The starting design is a helical minibinder of 92 residues, set against a patch of acylphosphatase made largely of loops. Every structure described here is a computed model, and every binding outcome is a prediction drawn from such models, with nothing measured.

The target sequence is: MSVRRYTFTVHGYVQGVFFRKYTQNSANALSISGFVRNLPNGNVGGEAEGSPDKLEEFRQKLEQGSDMSTVQKVEWDEIEARKEDEGQGYMKAMSSERFSIARSHR

The starting binder sequence is: SMLELYANYDKDEPFDPEMFIDMAFRGMRALVEQYYETESEEEKQKILDKRERRSKIIELLFKRLSPEEKEIFLRKLKEVEKELKKKEKEYQ

Here is the predicted structure of the unmutated complex.
């Protein structure tokens, strides 16, 4: 199985420090699909889907964080991948972004 | 420039000088601690590289501060630098 899906939560000083844009840029460079958003508790969370090797690289990017951020912990939990996610073009066609920044209150 | 930094900033979070000052010094403390807690030379170099990149961003954002905010920033910088030099002696 070449596609895996994870939820993630990044703890630390991670809001107001370009973290979501950093995460989107990292995901796009690694062909990771999903989303990231600010959480009400001050953390950042989202979902990431892609190949196992690229997902591990993406997790390391979350551990590093944006230059102004301070990452204390990354929670990283596998979930069931959607069958249609093997055709990443479908998600891209339905949105203008492979990996999106979601609003915290939408 | 501020445009480049702004373009990378989340659209829902406008510039907040007090938040900037707080995060600048929290990050400075955290990176010094991380540097001395790691044994890997490769990881130490990544921390040093992050510190350098942070300094460039901090310099750009400092220019957005009012004269009074700049004075506050510089006073806190001197205090934090003294604090961190003291801690670095304890790591040795």
């Amino acid at each position: 199985m070449s596609v895996r899906r994870y939820t993630f939560t990044v703890h630390g000083y991670v809001q107001g420090v370009f973290f979501r844009k950093y995460t989107q840029n990292s995901a796009n460079a690694l062909s990771i699909s999903g989303f990231v958003r600010n959480l009400p508790n001050g953390n950042v969370g989202g979902e990431a889907e892609g190949s196992p090797d690229k997902l591990e690289e993406f997790r390391q990017k979350l551990e590093q964080g944006s230059d102004m951020s301070t990452v204390q912990k990354v929670e990283w939990d596998e979930i069931e991948a959607r069958k249609e996610d093997e055709g990443q073009g479908y998600m891209k066609a339905m949105s203008s972004e492979r990996f999106s920044i979601a609003r915290s209150h939408r | 420039s501020m445009l480049e930094l702004y373009a990378n900033y989340d659209k829902d979070e406008p510039f907040d000088p007090e938040m900037f000052i707080d995060m600048a010094f929290r990050g400075m403390r955290a990176l010094v601690e991380q540097y001395y807690e790691t044994e890997s030379e490769e990881e130490k170099q990544k921390i040093l590289d992050k510190r350098e990149r942070r300094s460039k961003i901090i310099e750009l954002l400092f220019k957005r501060l009012s004269p009074e905010e700049k004075e506050i920033f510089l006073r806190k910088l001197k205090e934090v630098e003294k604090e961190l030099k003291k801690k670095e002696k304890e790591y040795q």

The binder meets two stretches of the target. Along the first, binder L5 and Y9 rest on target F18, while binder Y9 and E13 hydrogen-bond to the backbone of target G16, and E13 forms a salt bridge with target R20. From the binder's second helix, M23 covers target Y13 and V17, and R26 lies against the same tyrosine.

The other stretch runs from target Q64 to T70. Binder F20, R54, I57 and I58 surround target M68, and K50, R53, R54 and I57 of the binder's third helix gather at target D67. Each candidate carries one or more mutations in the binder and is compared with the parent, the best design up to that point.

The first candidate carries A30E, replacing a second-helix alanine that rests against target T70. Its predicted affinity for the target is about the same as the parent's. The glutamate reaches target Q72 as well as T70, and hydrogen bonds to T70 appear elsewhere, but the salt bridge between binder E13 and target R20 is lost. Gains and losses may roughly cancel, and the starting design remains the parent.

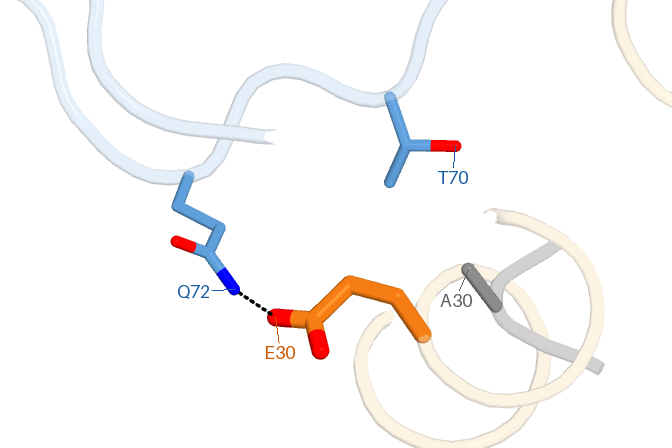
A30E beside target T70 and Q72, with the old side chain in gray, the new one in orange and target residues in blue. Only one of the repeated predictions is pictured each time, with dashes for its possible hydrogen bonds; the text counts only contacts that most of the models share.

I57H changes a third-helix isoleucine that touches target D67 and M68. When it is introduced into the parent, predicted binding weakens. The candidate cannot be placed reliably on the target, so its contacts are unknown. A polar ring may be a poor substitute for an aliphatic side chain beside the methionine, and I57 stays.

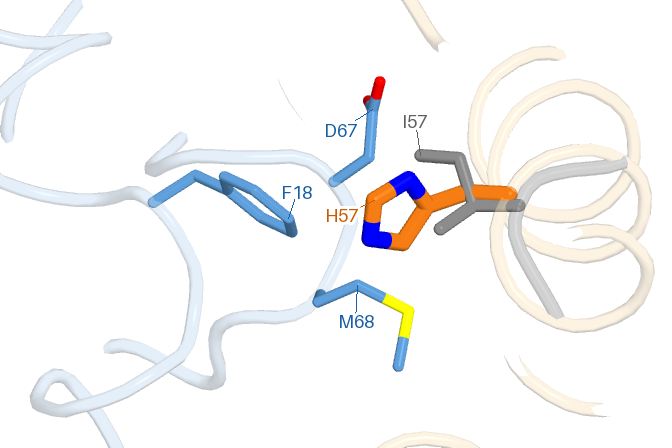
I57H laid onto the parent's pose, with target F18, D67 and M68.

R54I replaces the third-helix arginine that lies along target D67 and M68 and hydrogen-bonds to the backbone of both. The mutation is predicted to be strongly unfavorable for binding. No dependable arrangement of the complex emerges, but an isoleucine side chain cannot donate hydrogen bonds, which is a likely part of the cost.

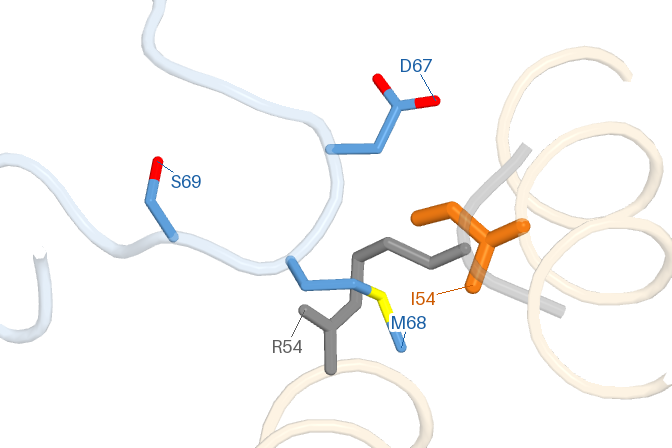
R54I with target D67, M68 and S69.

M23H alters the second-helix methionine that covers target Y13 and V17. The computed verdict is that it benefits binding. Histidine touches the same residues, so the contacts alone do not explain the gain, although a flat ring with polar nitrogens may suit a surface that combines a tyrosine with loop backbone. This candidate becomes the parent.

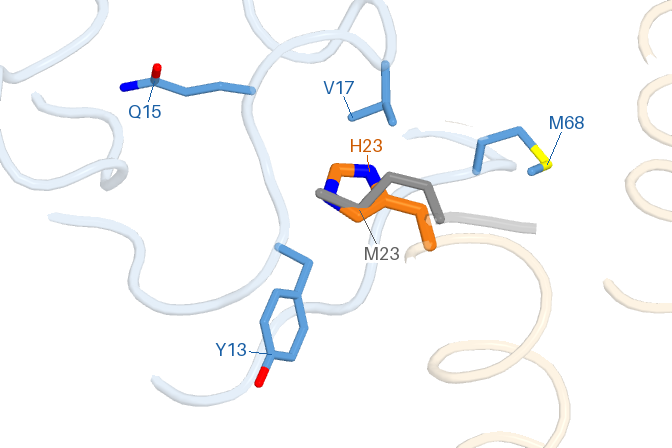
M23H with target Y13, Q15, V17 and M68.

R54G removes the side chain of binder R54, which in this parent touches target D67 and M68 and hydrogen-bonds to the D67 backbone. The prediction is for much weaker binding than the parent's. The model leaves the binder's position uncertain. Glycine offers neither the packing surface nor the side-chain donors of arginine, and its flexibility may also loosen the third helix.

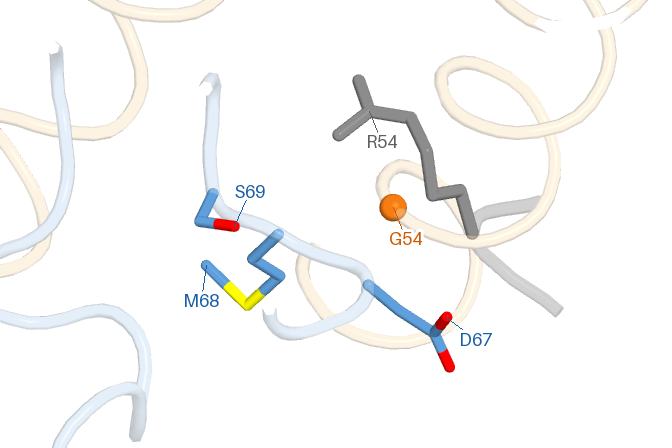
R54G with target D67, M68 and S69.

G27Y puts a large aromatic ring on the second helix, where the glycine only grazes target T70. The modelled complex binds far less tightly than the parent's, and its geometry is unresolved. A glycine with little contact can mark a place where a helix passes close to its partner, and there may simply be no room for tyrosine here.

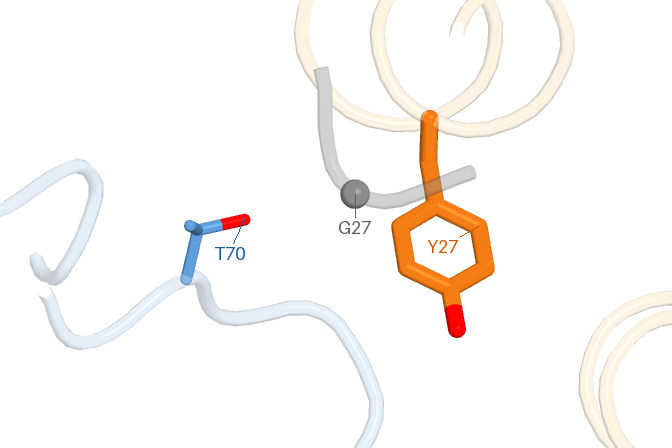
G27Y with target T70.

R53E reverses the charge of a third-helix arginine that leans on target D67 and forms a salt bridge with it. The candidate's predicted affinity falls sharply. The new carboxylate sits close to that of the aspartate, so the likely cause is that an attraction has become a repulsion. The parent keeps R53.

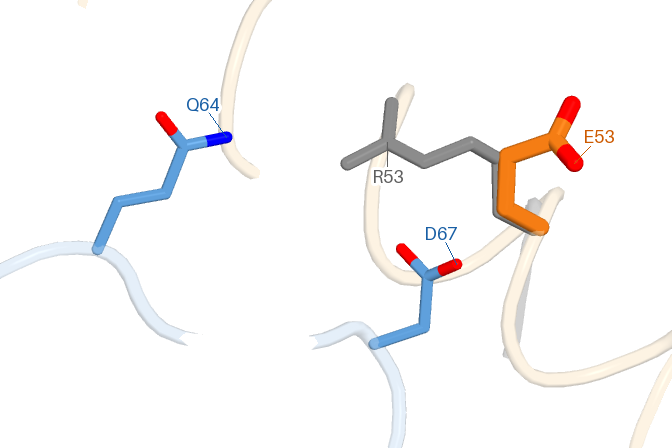
R53E with target Q64 and D67.

A24L and R54M come together. Binder A24, in the second helix, makes only glancing contact with target M68, while R54 lies against D67 and M68 and bonds to the D67 backbone. When the pair is introduced, binding is predicted to be greatly weakened, and the model gives no trustworthy placement. Methionine lacks arginine's charge and donors, and leucine might crowd target M68, but their effects cannot be separated.

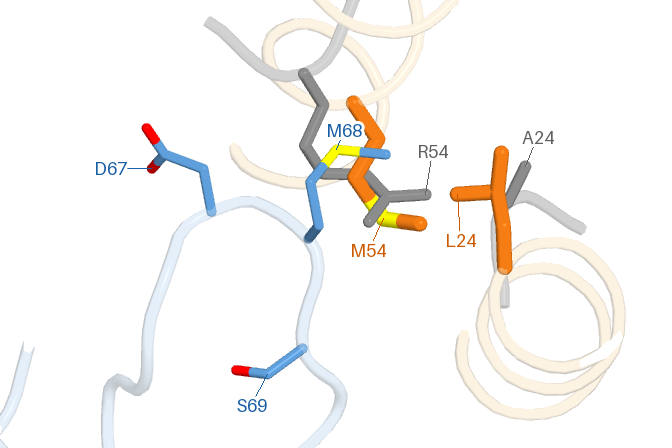
R54M and A24L with target D67, M68 and S69.

Another candidate combines Y6E with R54F. Binder Y6, in the first helix, touches target V17, F18 and M68 and hydrogen-bonds to the backbones of V17 and M68, so it spans both target loops; binder R54 sits at D67 and M68 as before. The combination is computed to be highly unfavorable. Its new contacts cannot be assigned with confidence. Both mutations remove a side chain that bonds to target backbone, and either or both could be responsible.

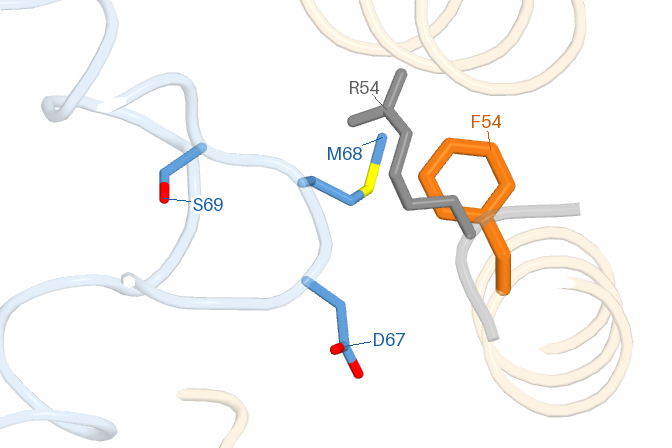
R54F with target D67, M68 and S69.

R54I is now made in the parent that carries H23, again replacing the arginine that lies along target D67 and M68. The predicted verdict is strongly detrimental. This time the contacts can be read: isoleucine still meets M68 but gives up D67 and its backbone hydrogen bond. Binder Y6 also loses its bond to target V17 and its packing against V17 and M68, which suggests that the disturbance spreads beyond the mutated position.

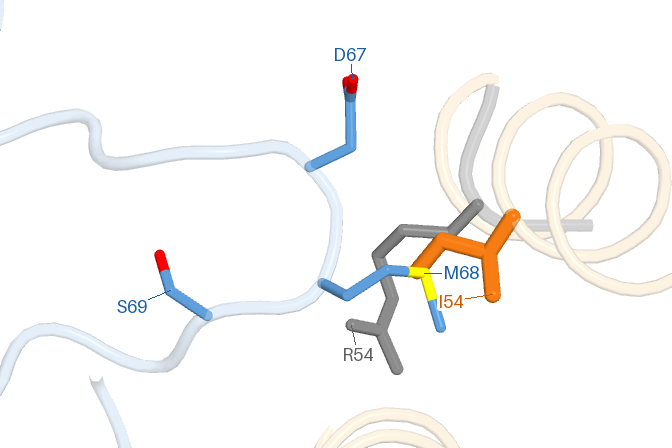
R54I shown against target D67, M68 and S69.

R26H shortens a second-helix residue that both lies against target Y13 and hydrogen-bonds to it. The prediction is for improved binding relative to the parent. Histidine keeps the contact with the tyrosine, though without the hydrogen bond. A compact ring may settle against Y13 at less cost in conformational freedom than a long arginine does. R26H is carried forward with M23H.

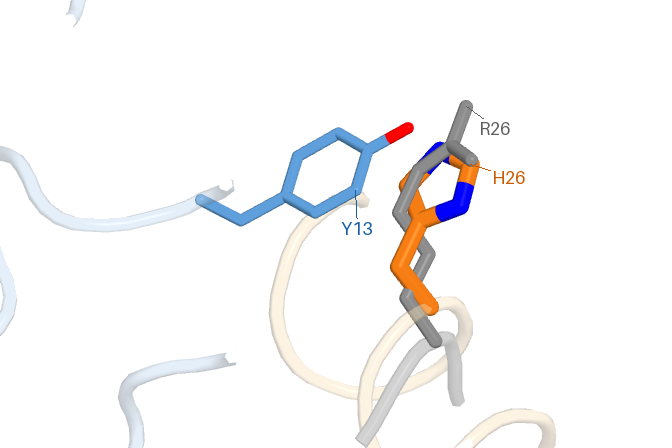
R26H with target Y13.

Q34R and K50R are made together. Binder Q34, in the second helix, has no lasting contact with the target, whereas K50, in the third, touches target D67 and in this parent hydrogen-bonds to the backbone of Q64. The resulting complex is predicted to bind more tightly than the parent's. R34 still finds no steady partner, but R50 bonds to the backbones of target Q64, S66, D67 and S69, while binder I57 slips away from D67. The broad guanidinium group, able to reach several carbonyls at once, offers a plausible explanation, though neither mutation is tested alone. Both pass into the new parent.

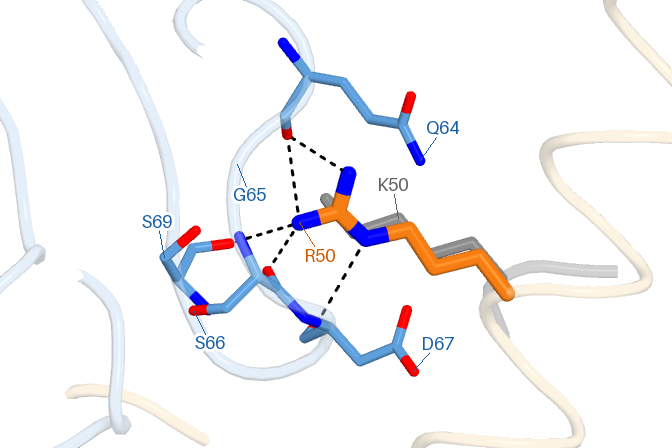
K50R with target Q64, G65, S66, D67 and S69.

E13F changes a glutamate in the loop after the binder's first helix. In the current parent it hydrogen-bonds to the backbones of target G16, V17 and F18, nestles against G16 and F18, and forms a salt bridge with target R20. The candidate's predicted affinity decreases. Phenylalanine merely brushes R20, and the backbone of binder D12 loses its bond to that arginine. The target loop appears to want a carboxylate, which can accept bonds from backbone amides and pair with the nearby positive charge.

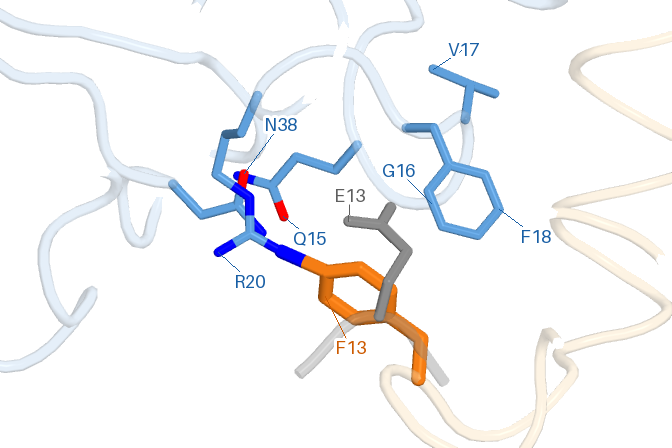
E13F with target Q15, G16, V17, F18, R20 and N38.

R53H replaces the binder arginine that pairs with target D67. With this mutation in the parent, modelled binding is weakened. Histidine makes no persistent contact with the target, although binder I57 regains its touch on D67. Being shorter and mostly uncharged, histidine probably cannot stand in for the salt bridge. The penalty is smaller than that of R53E in its own parent, consistent with losing an attraction without adding a repulsion.

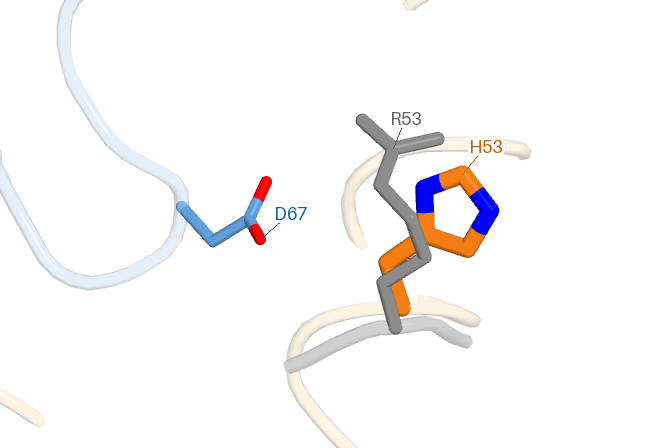
R53H with target D67.

E13M is paired with M19W, changing both the glutamate held by target G16, V17, F18 and R20 and a second-helix methionine that rests on target Q15. The pair is predicted to be very unfavorable for binding. M13 touches only G16, and W19 lies against G16 and V17. Binder Y9 and D12 lose their hydrogen bonds to the target, and binder F20 parts from target M68. Loss of the carboxylate and the bulk of tryptophan beside the same loop may both contribute.

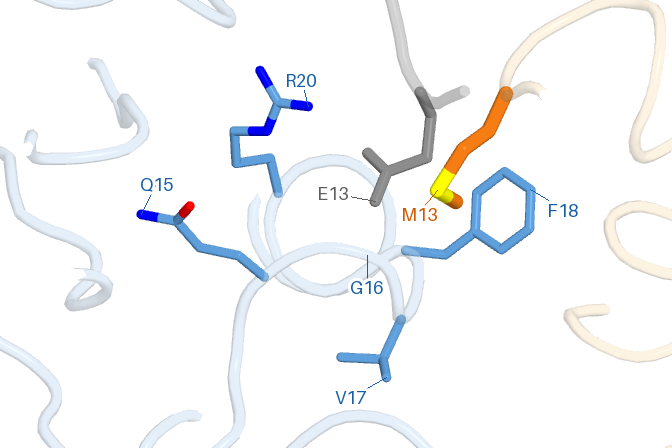
E13M with target Q15, G16, V17, F18 and R20.

F20Y adds a hydroxyl to the second-helix phenylalanine that sits against target M68. The computed verdict is severely detrimental. Tyrosine still meets M68, and the only contact lost is the bond from the backbone of binder D12 to target R20, which hardly explains so large an effect. One possibility is that the hydroxyl is forced into a tight, nonpolar space without a hydrogen-bonding partner.

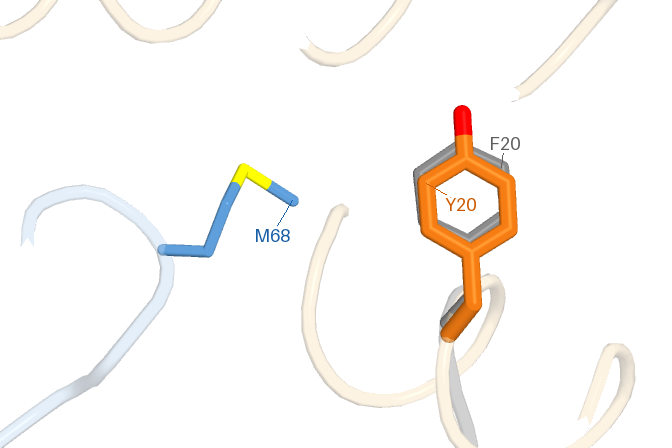
F20Y with target M68.

L5E and R54Y alter separate parts of the interface. Binder L5, in the first helix, lies against target F18 and K21, and binder R54 holds the backbone of target D67 while touching D67 and M68. Binding is predicted to be much weaker than the parent's. E5 makes only faint contact with target N25, and Y54 keeps the packing but not the hydrogen bond. Binder M19 and H23 gain contacts with target G16 and Q15, respectively, but binder Y6 loses its packing with V17 and Y9 its bond to G16. Either mutation could account for much of the loss.

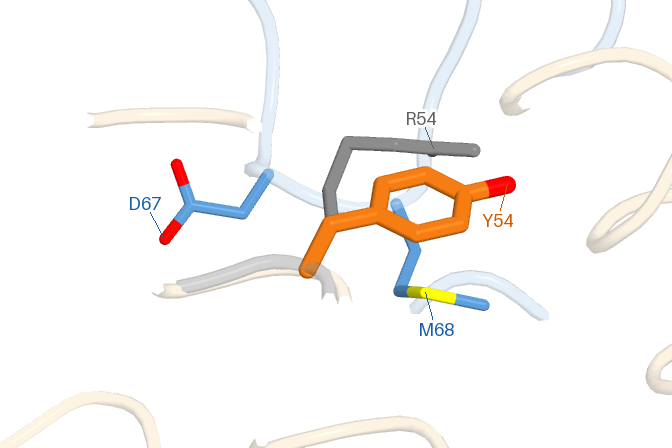
R54Y with target D67 and M68.

E13M is next made alone, replacing the glutamate that engages target R20 and the backbone from G16 to F18. The complex is expected to bind less tightly than the parent's. Methionine stays against G16 and F18 but makes none of the polar contacts, and the bonds from binder Y9 to target G16 and from binder D12 to target R20 disappear. As with phenylalanine, a nonpolar side chain seems unable to replace the carboxylate. The loss is milder than with E13M and M19W together, suggesting that tryptophan adds a penalty in that pair.

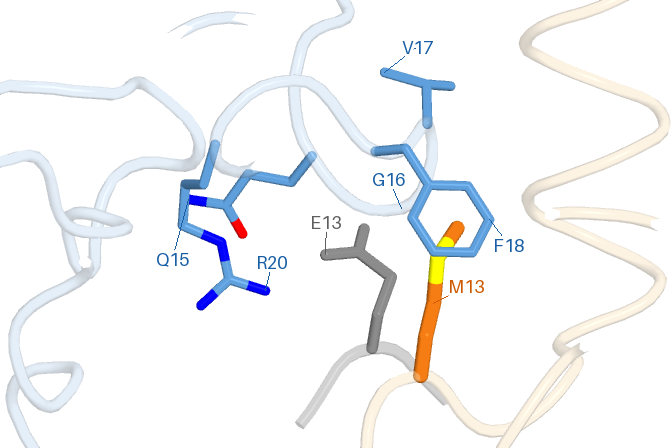
E13M shown against target Q15, G16, V17, F18 and R20.

L5M exchanges the binder leucine on target F18 and K21 for an unbranched side chain of similar size. The candidate's predicted affinity decreases. Methionine touches the same residues, but nearby binder M2 loses contact with target Y22. The branched, less flexible leucine may seat this end of the first helix better, and it is retained.

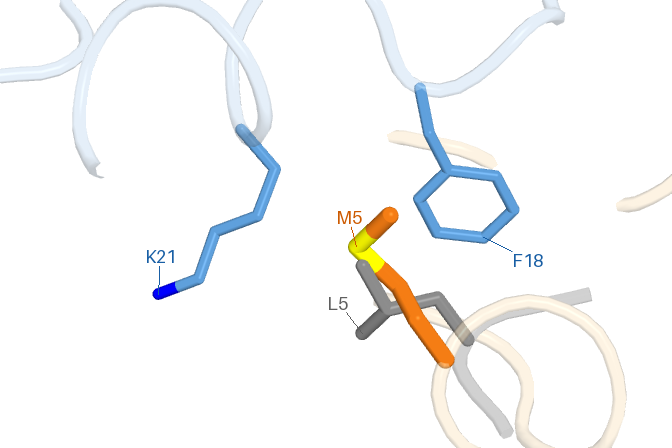
L5M with target F18 and K21.

The best design of the series carries M23H, R26H, Q34R and K50R. It is predicted to bind far better than the starting design, and its interface is modelled with confidence.

Its sequence is: SMLELYANYDKDEPFDPEMFIDHAFHGMRALVERYYETESEEEKQKILDRRERRSKIIELLFKRLSPEEKEIFLRKLKEVEKELKKKEKEYQ

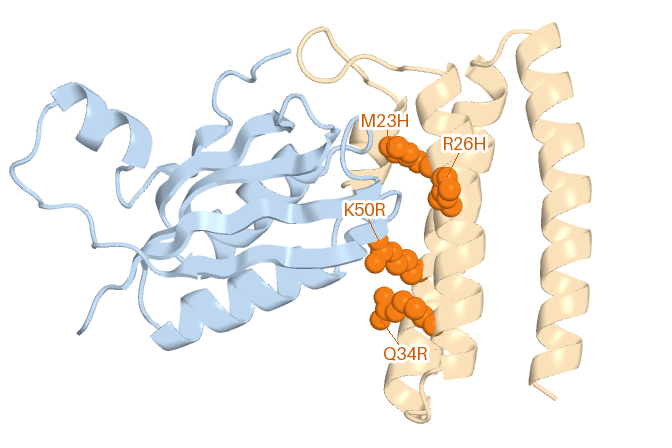
The whole final complex, with the target in pale blue, the binder in pale orange and the side chains that differ from the start as orange spheres.

Against this target, the predictions favor charged side chains that hydrogen-bond to loop backbone near an opposite charge. At the target loop from G16 to F18, that means glutamate at binder position 13, which also pairs with target R20. Around target D67 it means arginine: at binder position 53 for the salt bridge, at 54 for a backbone bond together with packing, and probably at 50 for bonds along the loop, although that gain is seen only in company with Q34R.

The predictions also favor closely fitted packing around these polar anchors. Binder F20, I57 and I58 give target M68 a nonpolar surround, leucine at position 5 suits target F18 and K21, and binder Y6 and Y9 combine ring contact with bonds to target backbone. Histidines at positions 23 and 26 are preferred to the longer starting residues against target Y13, and in the final model H23 also bonds to the backbone of target Q15.

The changes to avoid, by the same predictions, are a negative charge facing target D67, a nonpolar residue at binder position 13, added polarity beside target M68, and a bulky ring in place of binder G27. Position 54 is best left as arginine, since every candidate that replaces it, alone or in a pair, is predicted to bind far more weakly, even when the new side chain still lies against the target.